Designing a minibinder against TsaE

The site considered here on TsaE, a tRNA threonylcarbamoyladenosine biosynthesis protein from Gammaproteobacteria, mixes acidic side chains with tyrosines and leucines. It poses a familiar chemical problem: covering nonpolar surface is favorable, but taking water away from the neighboring carboxylates is costly. The binder is a chain of 63 residues arranged in three helices. All structures and outcomes below are computed, and none comes from an experiment.

Target sequence: MPRPAISSRRSRASGACWPRTLRAVCPRCSTVTPPAPDPAWQLAVPDESAVARLAAAFAAELRPPMVVYLVGDLGAGKTTFARAYVHALGFEGYVKSPSYGLLETYETGGQCVLHLDLYRIEDPEELEYLAIRDLYRGNSVLLVEWPDRGANYLPIPDLVLEFSETNESRFIRCTAHSEAGRGLAKAVSDAG

Starting binder: PPLSPADIARIERVADRLLDAYAEDPERAREFARQSAARARRRDAEKADEFEAMFERLYRARQ

Modelled complex:
Amino acid sequence: MPRPAISSRRSRASGACWPRTLRAVCPRCSTVTPPAPDPAWQLAVPDESAVARLAAAFAAELRPPMVVYLVGDLGAGKTTFARAYVHALGFEGYVKSPSYGLLETYETGGQCVLHLDLYRIEDPEELEYLAIRDLYRGNSVLLVEWPDRGANYLPIPDLVLEFSETNESRFIRCTAHSEAGRGLAKAVSDAG
Amino acid sequence: PPLSPADIARIERVADRLLDAYAEDPERAREFARQSAARARRRDAEKADEFEAMFERLYRARQ
Repeated sequence: MPRPAISSRRSRASGACWPRTLRAVCPRCSTVTPPAPDPAWQLAVPDESAVARLAAAFAAELRPPMVVYLVGDLGAGKTTFARAYVHALGFEGYVKSPSYGLLETYETGGQCVLHLDLYRIEDPEELEYLAIRDLYRGNSVLLVEWPDRGANYLPIPDLVLEFSETNESRFIRCTAHSEAGRGLAKAVSDAG
Repeated sequence: PPLSPADIARIERVADRLLDAYAEDPERAREFARQSAARARRRDAEKADEFEAMFERLYRARQ
């Protein structure tokens, strides 16, 4: 890779800091752990239908580009959210879990949705060979399951959704990590 | 400088993973690998060329 092409003619800076390199010249690309949070909201999601309704609200309000981390245990609703998001944008096909192939892409609703699932990744440097940074552009939405396994090879998030369960109740906690993330979190909260 | 053994091992794992993920439609894996290599070539032509070559070798071995 040529060194100046960490951002191809710097045009990739138009919507996200990540286009520079997988190893960030941009500070936001140096960590996958969200900073100490400023939680935007938390919502009870008792079943998959509630997760799907939330995903539809995100689809209605989200304005690319956007990086969203989906954090939580197996079966917590992360993939349900991602599938419902893609379907809410008008995609009618079968949405396959990307856990074995790491990445699935969907061109729908004026967006390029990059659904990344790092559950089975063995070495985070493997992400370099998927060339995800060159796929990410102004109409892109990156949804990342198991982002901690990507280490420094992922962009920093705009927004983190944490799927959890306490006392037999299920919750999604939303934490914003950028101005775009705060705007989205507020818009989703206002739409109800 | 030449690609390290670690780079080669990563390239092989990614290629195998793509072929496994699309075992029912290996031509889809092949097209994805070609597109990924073409995009990655702007950043690291040597790694992208090795990835594409490794992918093609493993693809053919499975035919």

The starting binder has no reliably predicted position on TsaE. It serves as the current lead until a better design replaces it, and every mutation is made in the binder.

The first design carries the loop mutation D44M. As a variant of the current lead, it is predicted to be a weaker binder. A carboxylate gives way to a flexible nonpolar chain, but neither version settles on the target, so no contact explains the loss.

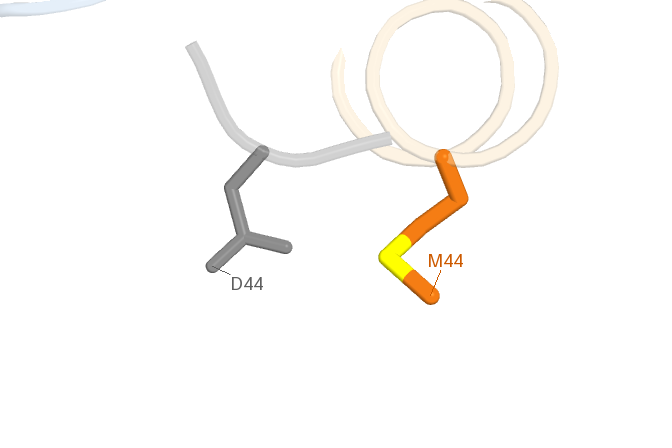
D44M is overlaid with the old side chain in gray and the new in orange; target residues, blue in other close-ups, are too distant to appear. These views use one predicted model apiece and draw its polar contacts as dashes; only those that persist from model to model count as bonds in the text.

The next design pairs A37S in helix 2 with D44H. Put simply, it is expected to stick about as well as before. Neither the serine hydroxyl nor the histidine ring finds a lasting partner on the target, and neither is kept.

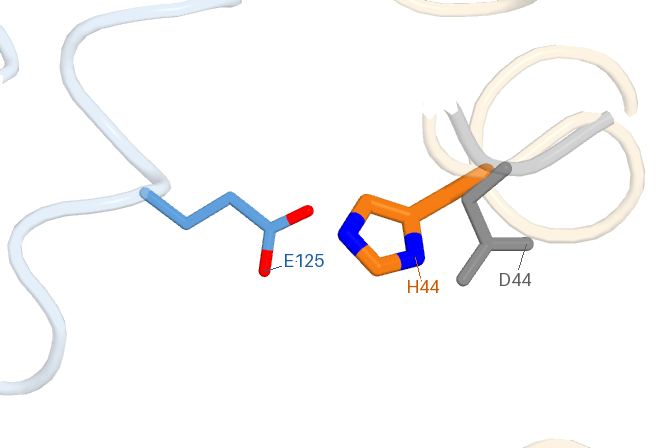
D44H is overlaid near target E125.

D7E in helix 1, R39D in helix 2, D44H in the loop and F51Y in helix 3 come together. Computationally, this binder compares unfavorably with the current lead. It is more negative, which may suit an acidic site poorly, but its placement remains uncertain and no single mutation can be blamed.

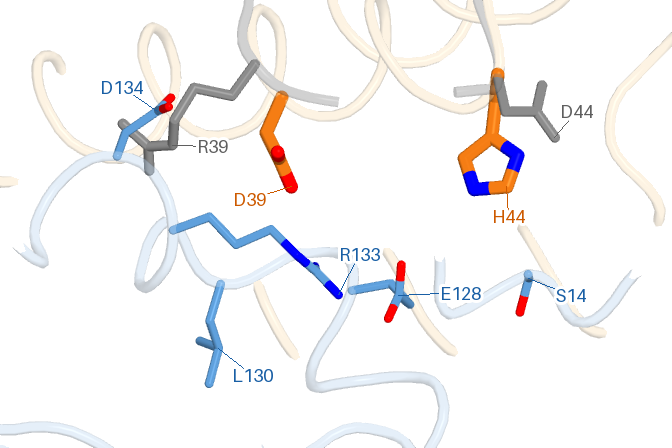
R39D and D44H are overlaid near target E128, L130, R133 and D134.

With V14I and A21G, both in helix 1, predicted binding improves. A defined interface now appears: I14 rests against target E126 and Y129, while G21 grazes target K96 and Y100. Isoleucine may cover more of the tyrosine, or glycine may allow a closer approach; their effects cannot be separated. This design becomes the current lead.

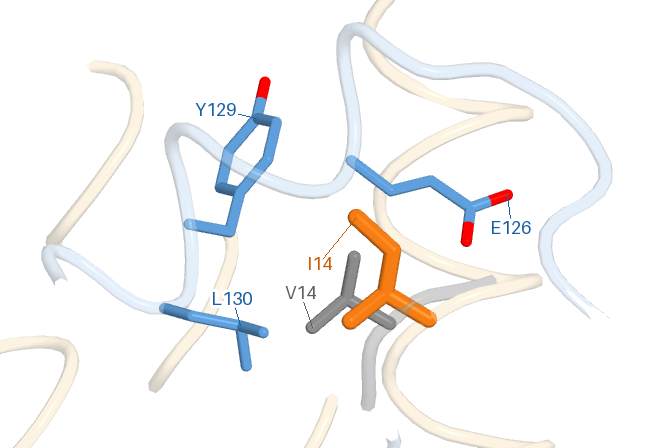
V14I is shown with target E126, Y129 and L130.

G21F gives a variant predicted to bind about as effectively as the current lead. The new ring lies against target L103, E104 and T105, and the binder shifts. Its R17 and R43 gain contacts with target G101 and E128, respectively, while its R10 loses packing against target E125 and Y129, and its I11 leaves Y129. The gains and losses appear to cancel, and glycine stays.

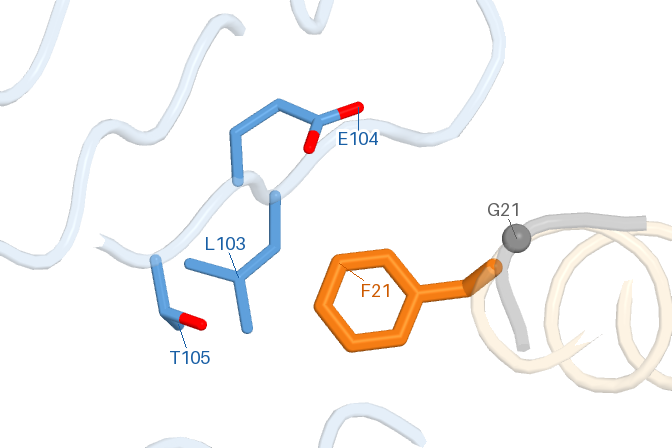
G21F is overlaid beside target L103, E104 and T105.

Together, R13K, L18T, R39K and R42K make the modelled binder stick far less tightly. In the current lead, R13 forms salt bridges with target E122 and D123, and L18 meets target G101. On helix 2, R39 hydrogen bonds to the backbone of target L130, and R42 brushes target D134. The variant has no dependable placement. Since lysine preserves charge, the cause may be the loss of arginine's broad hydrogen-bonding group, of leucine's nonpolar bulk, or both.

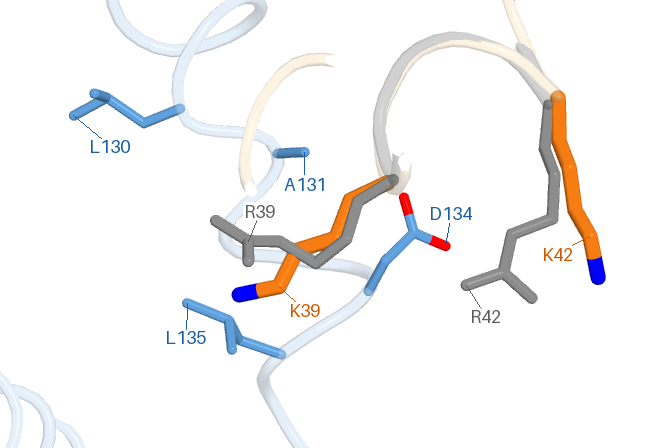
R39K and R42K are overlaid beside target L130, A131, D134 and L135.

Computationally, the binder carrying R17E compares very unfavorably with the current lead. The arginine, in helix 1, lies against target Y100 and L102 and forms a salt bridge with target E126. Glutamate would turn that attraction into repulsion, a plausible reason why the defined interface disappears.

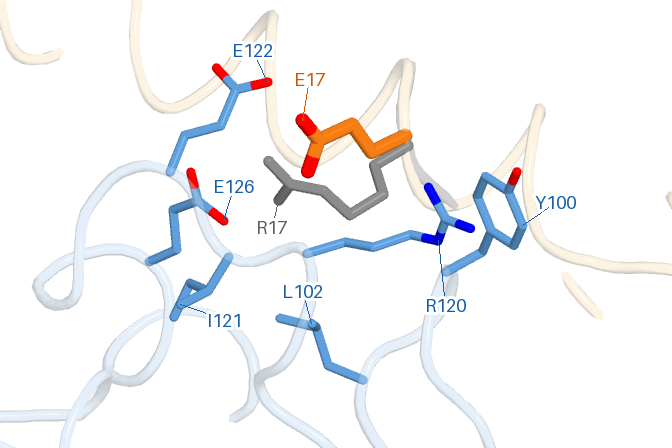
R17E is overlaid among target Y100, L102, R120, E122 and E126.

Under D7E and R39K, predicted binding is impaired. Binder D7 already sits near the like charge of target E125, and glutamate would retain that conflict. Lysine may poorly reproduce the way R39 bonds to the target backbone while lying along D134 and L135. Either change could account for the binder's now uncertain position.

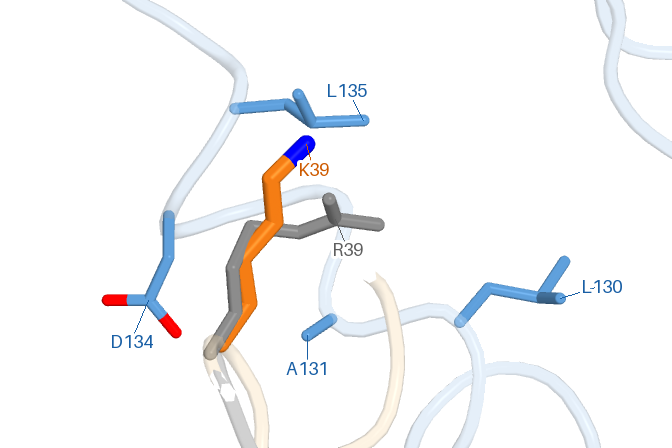
R39K is overlaid beside target L130, A131, D134 and L135.

As a variant of the current lead, S36A in helix 2 is predicted to be a comparable binder. Serine and alanine both only skim target Y129, L130 and A131, suggesting that the hydroxyl contributes little in this arrangement. Serine is retained.

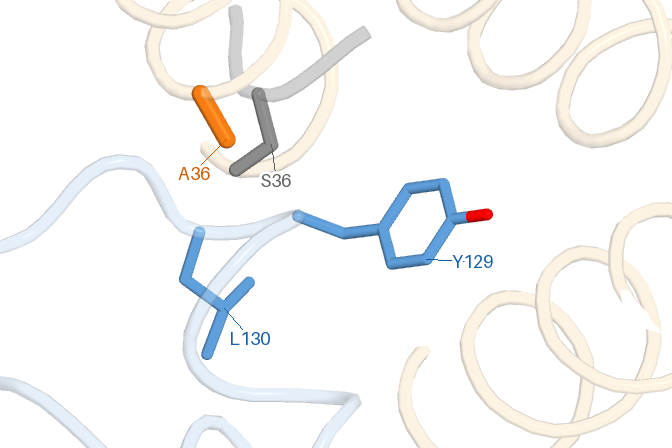
S36A is shown with target Y129 and L130.

R39Y alone is expected to make the binder hold on far less tightly. Arginine's contacts with target L130, D134 and L135 give way to no clear binding arrangement. Tyrosine is large and can donate a hydrogen bond, but its rigid, neutral ring apparently cannot stand in for a flexible cation beside an aspartate.

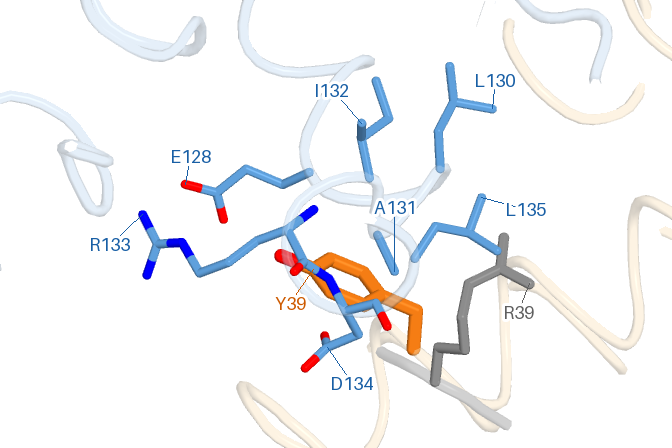
R39Y is overlaid among target residues including L130, A131, D134 and L135.

The design combining R13E, I14T, F32Y and F51W binds, by computation, much less favorably than the current lead. R13E reverses a charge facing target E122 and D123. I14T puts a hydroxyl beside target Y129, F32Y adds another where helix 2 meets target L103 and L130, and F51W enlarges a ring at the edge of Y129. Charge repulsion and buried polar groups are plausible costs, but the variant yields no trustworthy contacts to distinguish them.

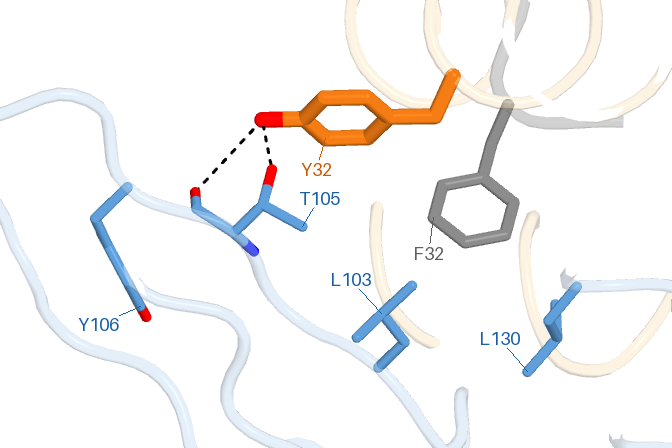
F32Y is shown with target L103, T105, Y106 and L130.

With D7E, R13M, Y22D and R43L, modelled binding is severely impaired, and the binder's position is unresolved. The mutations remove the salt bridges of R13 and replace Y22, a helix 1 hydrogen-bond partner of target E104, with a like-charged acid. Leucine at 43 would relieve repulsion from target R133 but forfeits a salt bridge to target D134. The combined loss of partners for the target's acids probably matters.

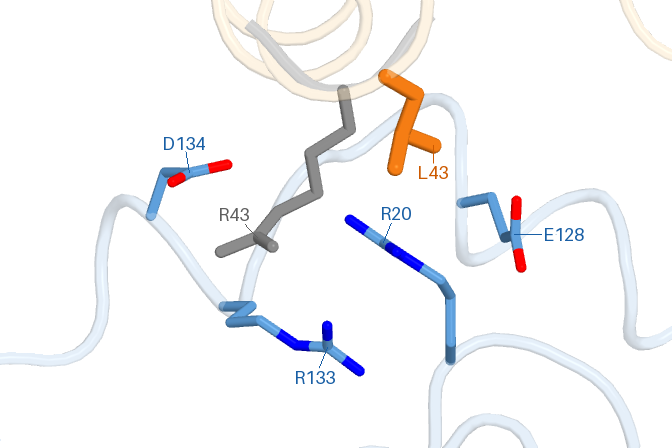
R43L is overlaid near target R20, E128, R133 and D134.

The variant with G21F and S36V is predicted to be a much weaker binder. Two small residues that lightly touch the target grow, and no reliable interface remains. Because G21F alone is tolerated, as is alanine at 36, suspicion falls on the branched valine or on its combination with phenylalanine.

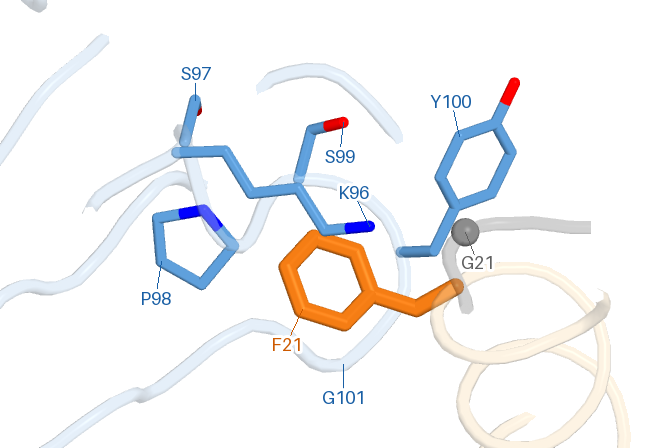
G21F is shown with the target stretch from K96 to G101.

I14V, R17L, A45R and F55M together make the binder stick far more tightly in the prediction. Valine, restored at 14, still meets target E126 and Y129, so isoleucine is not essential. L17 gives up the salt bridge to target E126 and fits against target L102 and R120. Binder R13 loses its bridge to target D123 but gains contact with E126 and a hydrogen bond to the R120 backbone. R45 and M55, in helix 3, make no persistent target contact. Nonpolar packing at 17 is an attractive explanation, though it is not isolated. All four mutations pass into the current lead.

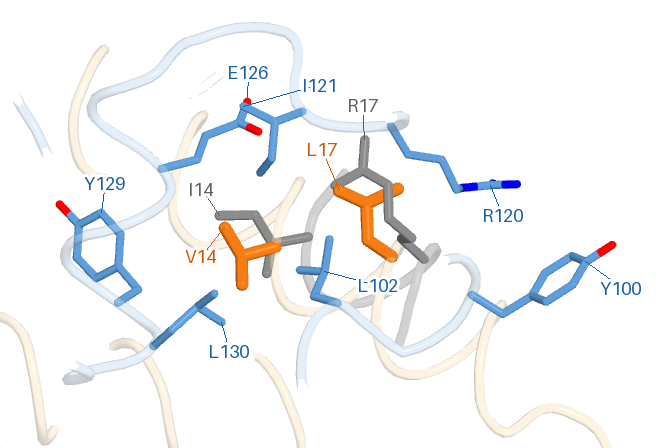
R17L and I14V are shown with target residues including L102, R120, E126 and Y129.

Computationally, the binder carrying A40I in helix 2 compares very favorably with the current lead. Alanine scarcely reaches target A131 and D134, whereas isoleucine presses against target Y129. Binder S36 gains a hydrogen bond to that tyrosine's backbone, D7 no longer crowds the charge of target E125, and R39 loses its backbone hydrogen bond. The larger side chain probably covers the ring better and slightly reseats the helices. A40I is kept.

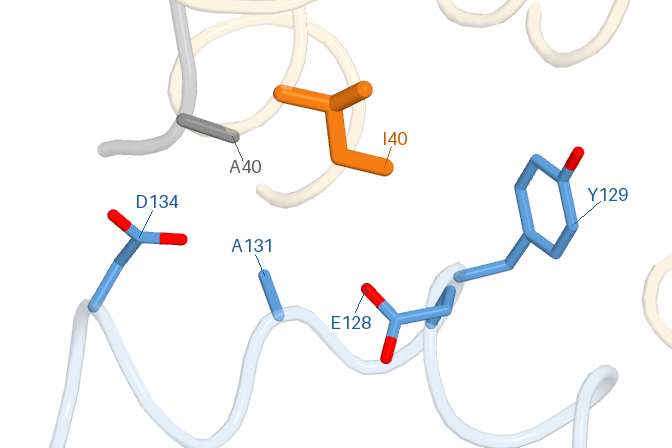
A40I is shown with target E128, Y129, A131 and D134.

This last design is the best overall, with a confidently modelled interface and far better predicted binding than the start. It carries R17L, A21G, A40I, A45R and F55M.

Final binder: PPLSPADIARIERVADLLLDGYAEDPERAREFARQSAARIRRRDREKADEFEAMMERLYRARQ

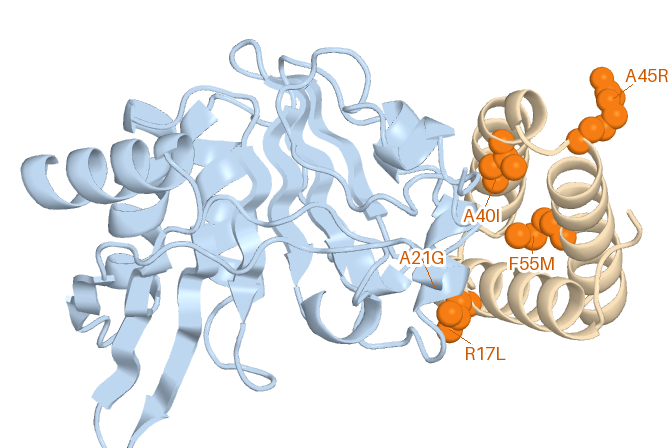
The final complex shows the target in pale blue and the binder in pale orange, with side chains that differ from the start as orange spheres.

The predictions favor a binder that surrounds target Y129 with nonpolar surface, supplied here by I11, V14, I40, F51 and the side chain of K47. Binder L17, L18 and F32 extend the packing across target G101, L102, L103 and L130. Small residues suit the close approaches, where G21 and S36 hydrogen bond to the backbones of target Y100 and Y129, respectively.

Around this center, the favored design meets the target's acids with arginines: R10 with D123 and E125, R13 with E122 and E126, R28 with E104, and R42 and R43 with D134. Binder Y22 also bonds to target E104, and R39 lies along target A131, D134 and L135. The clearest changes to avoid are glutamate at 17 and tyrosine at 39. Less certainly, because the mutations come in groups, the predictions disfavor replacing the surrounding arginines even with lysine, adding polarity to the nonpolar center, and enlarging positions 21 and 36 together.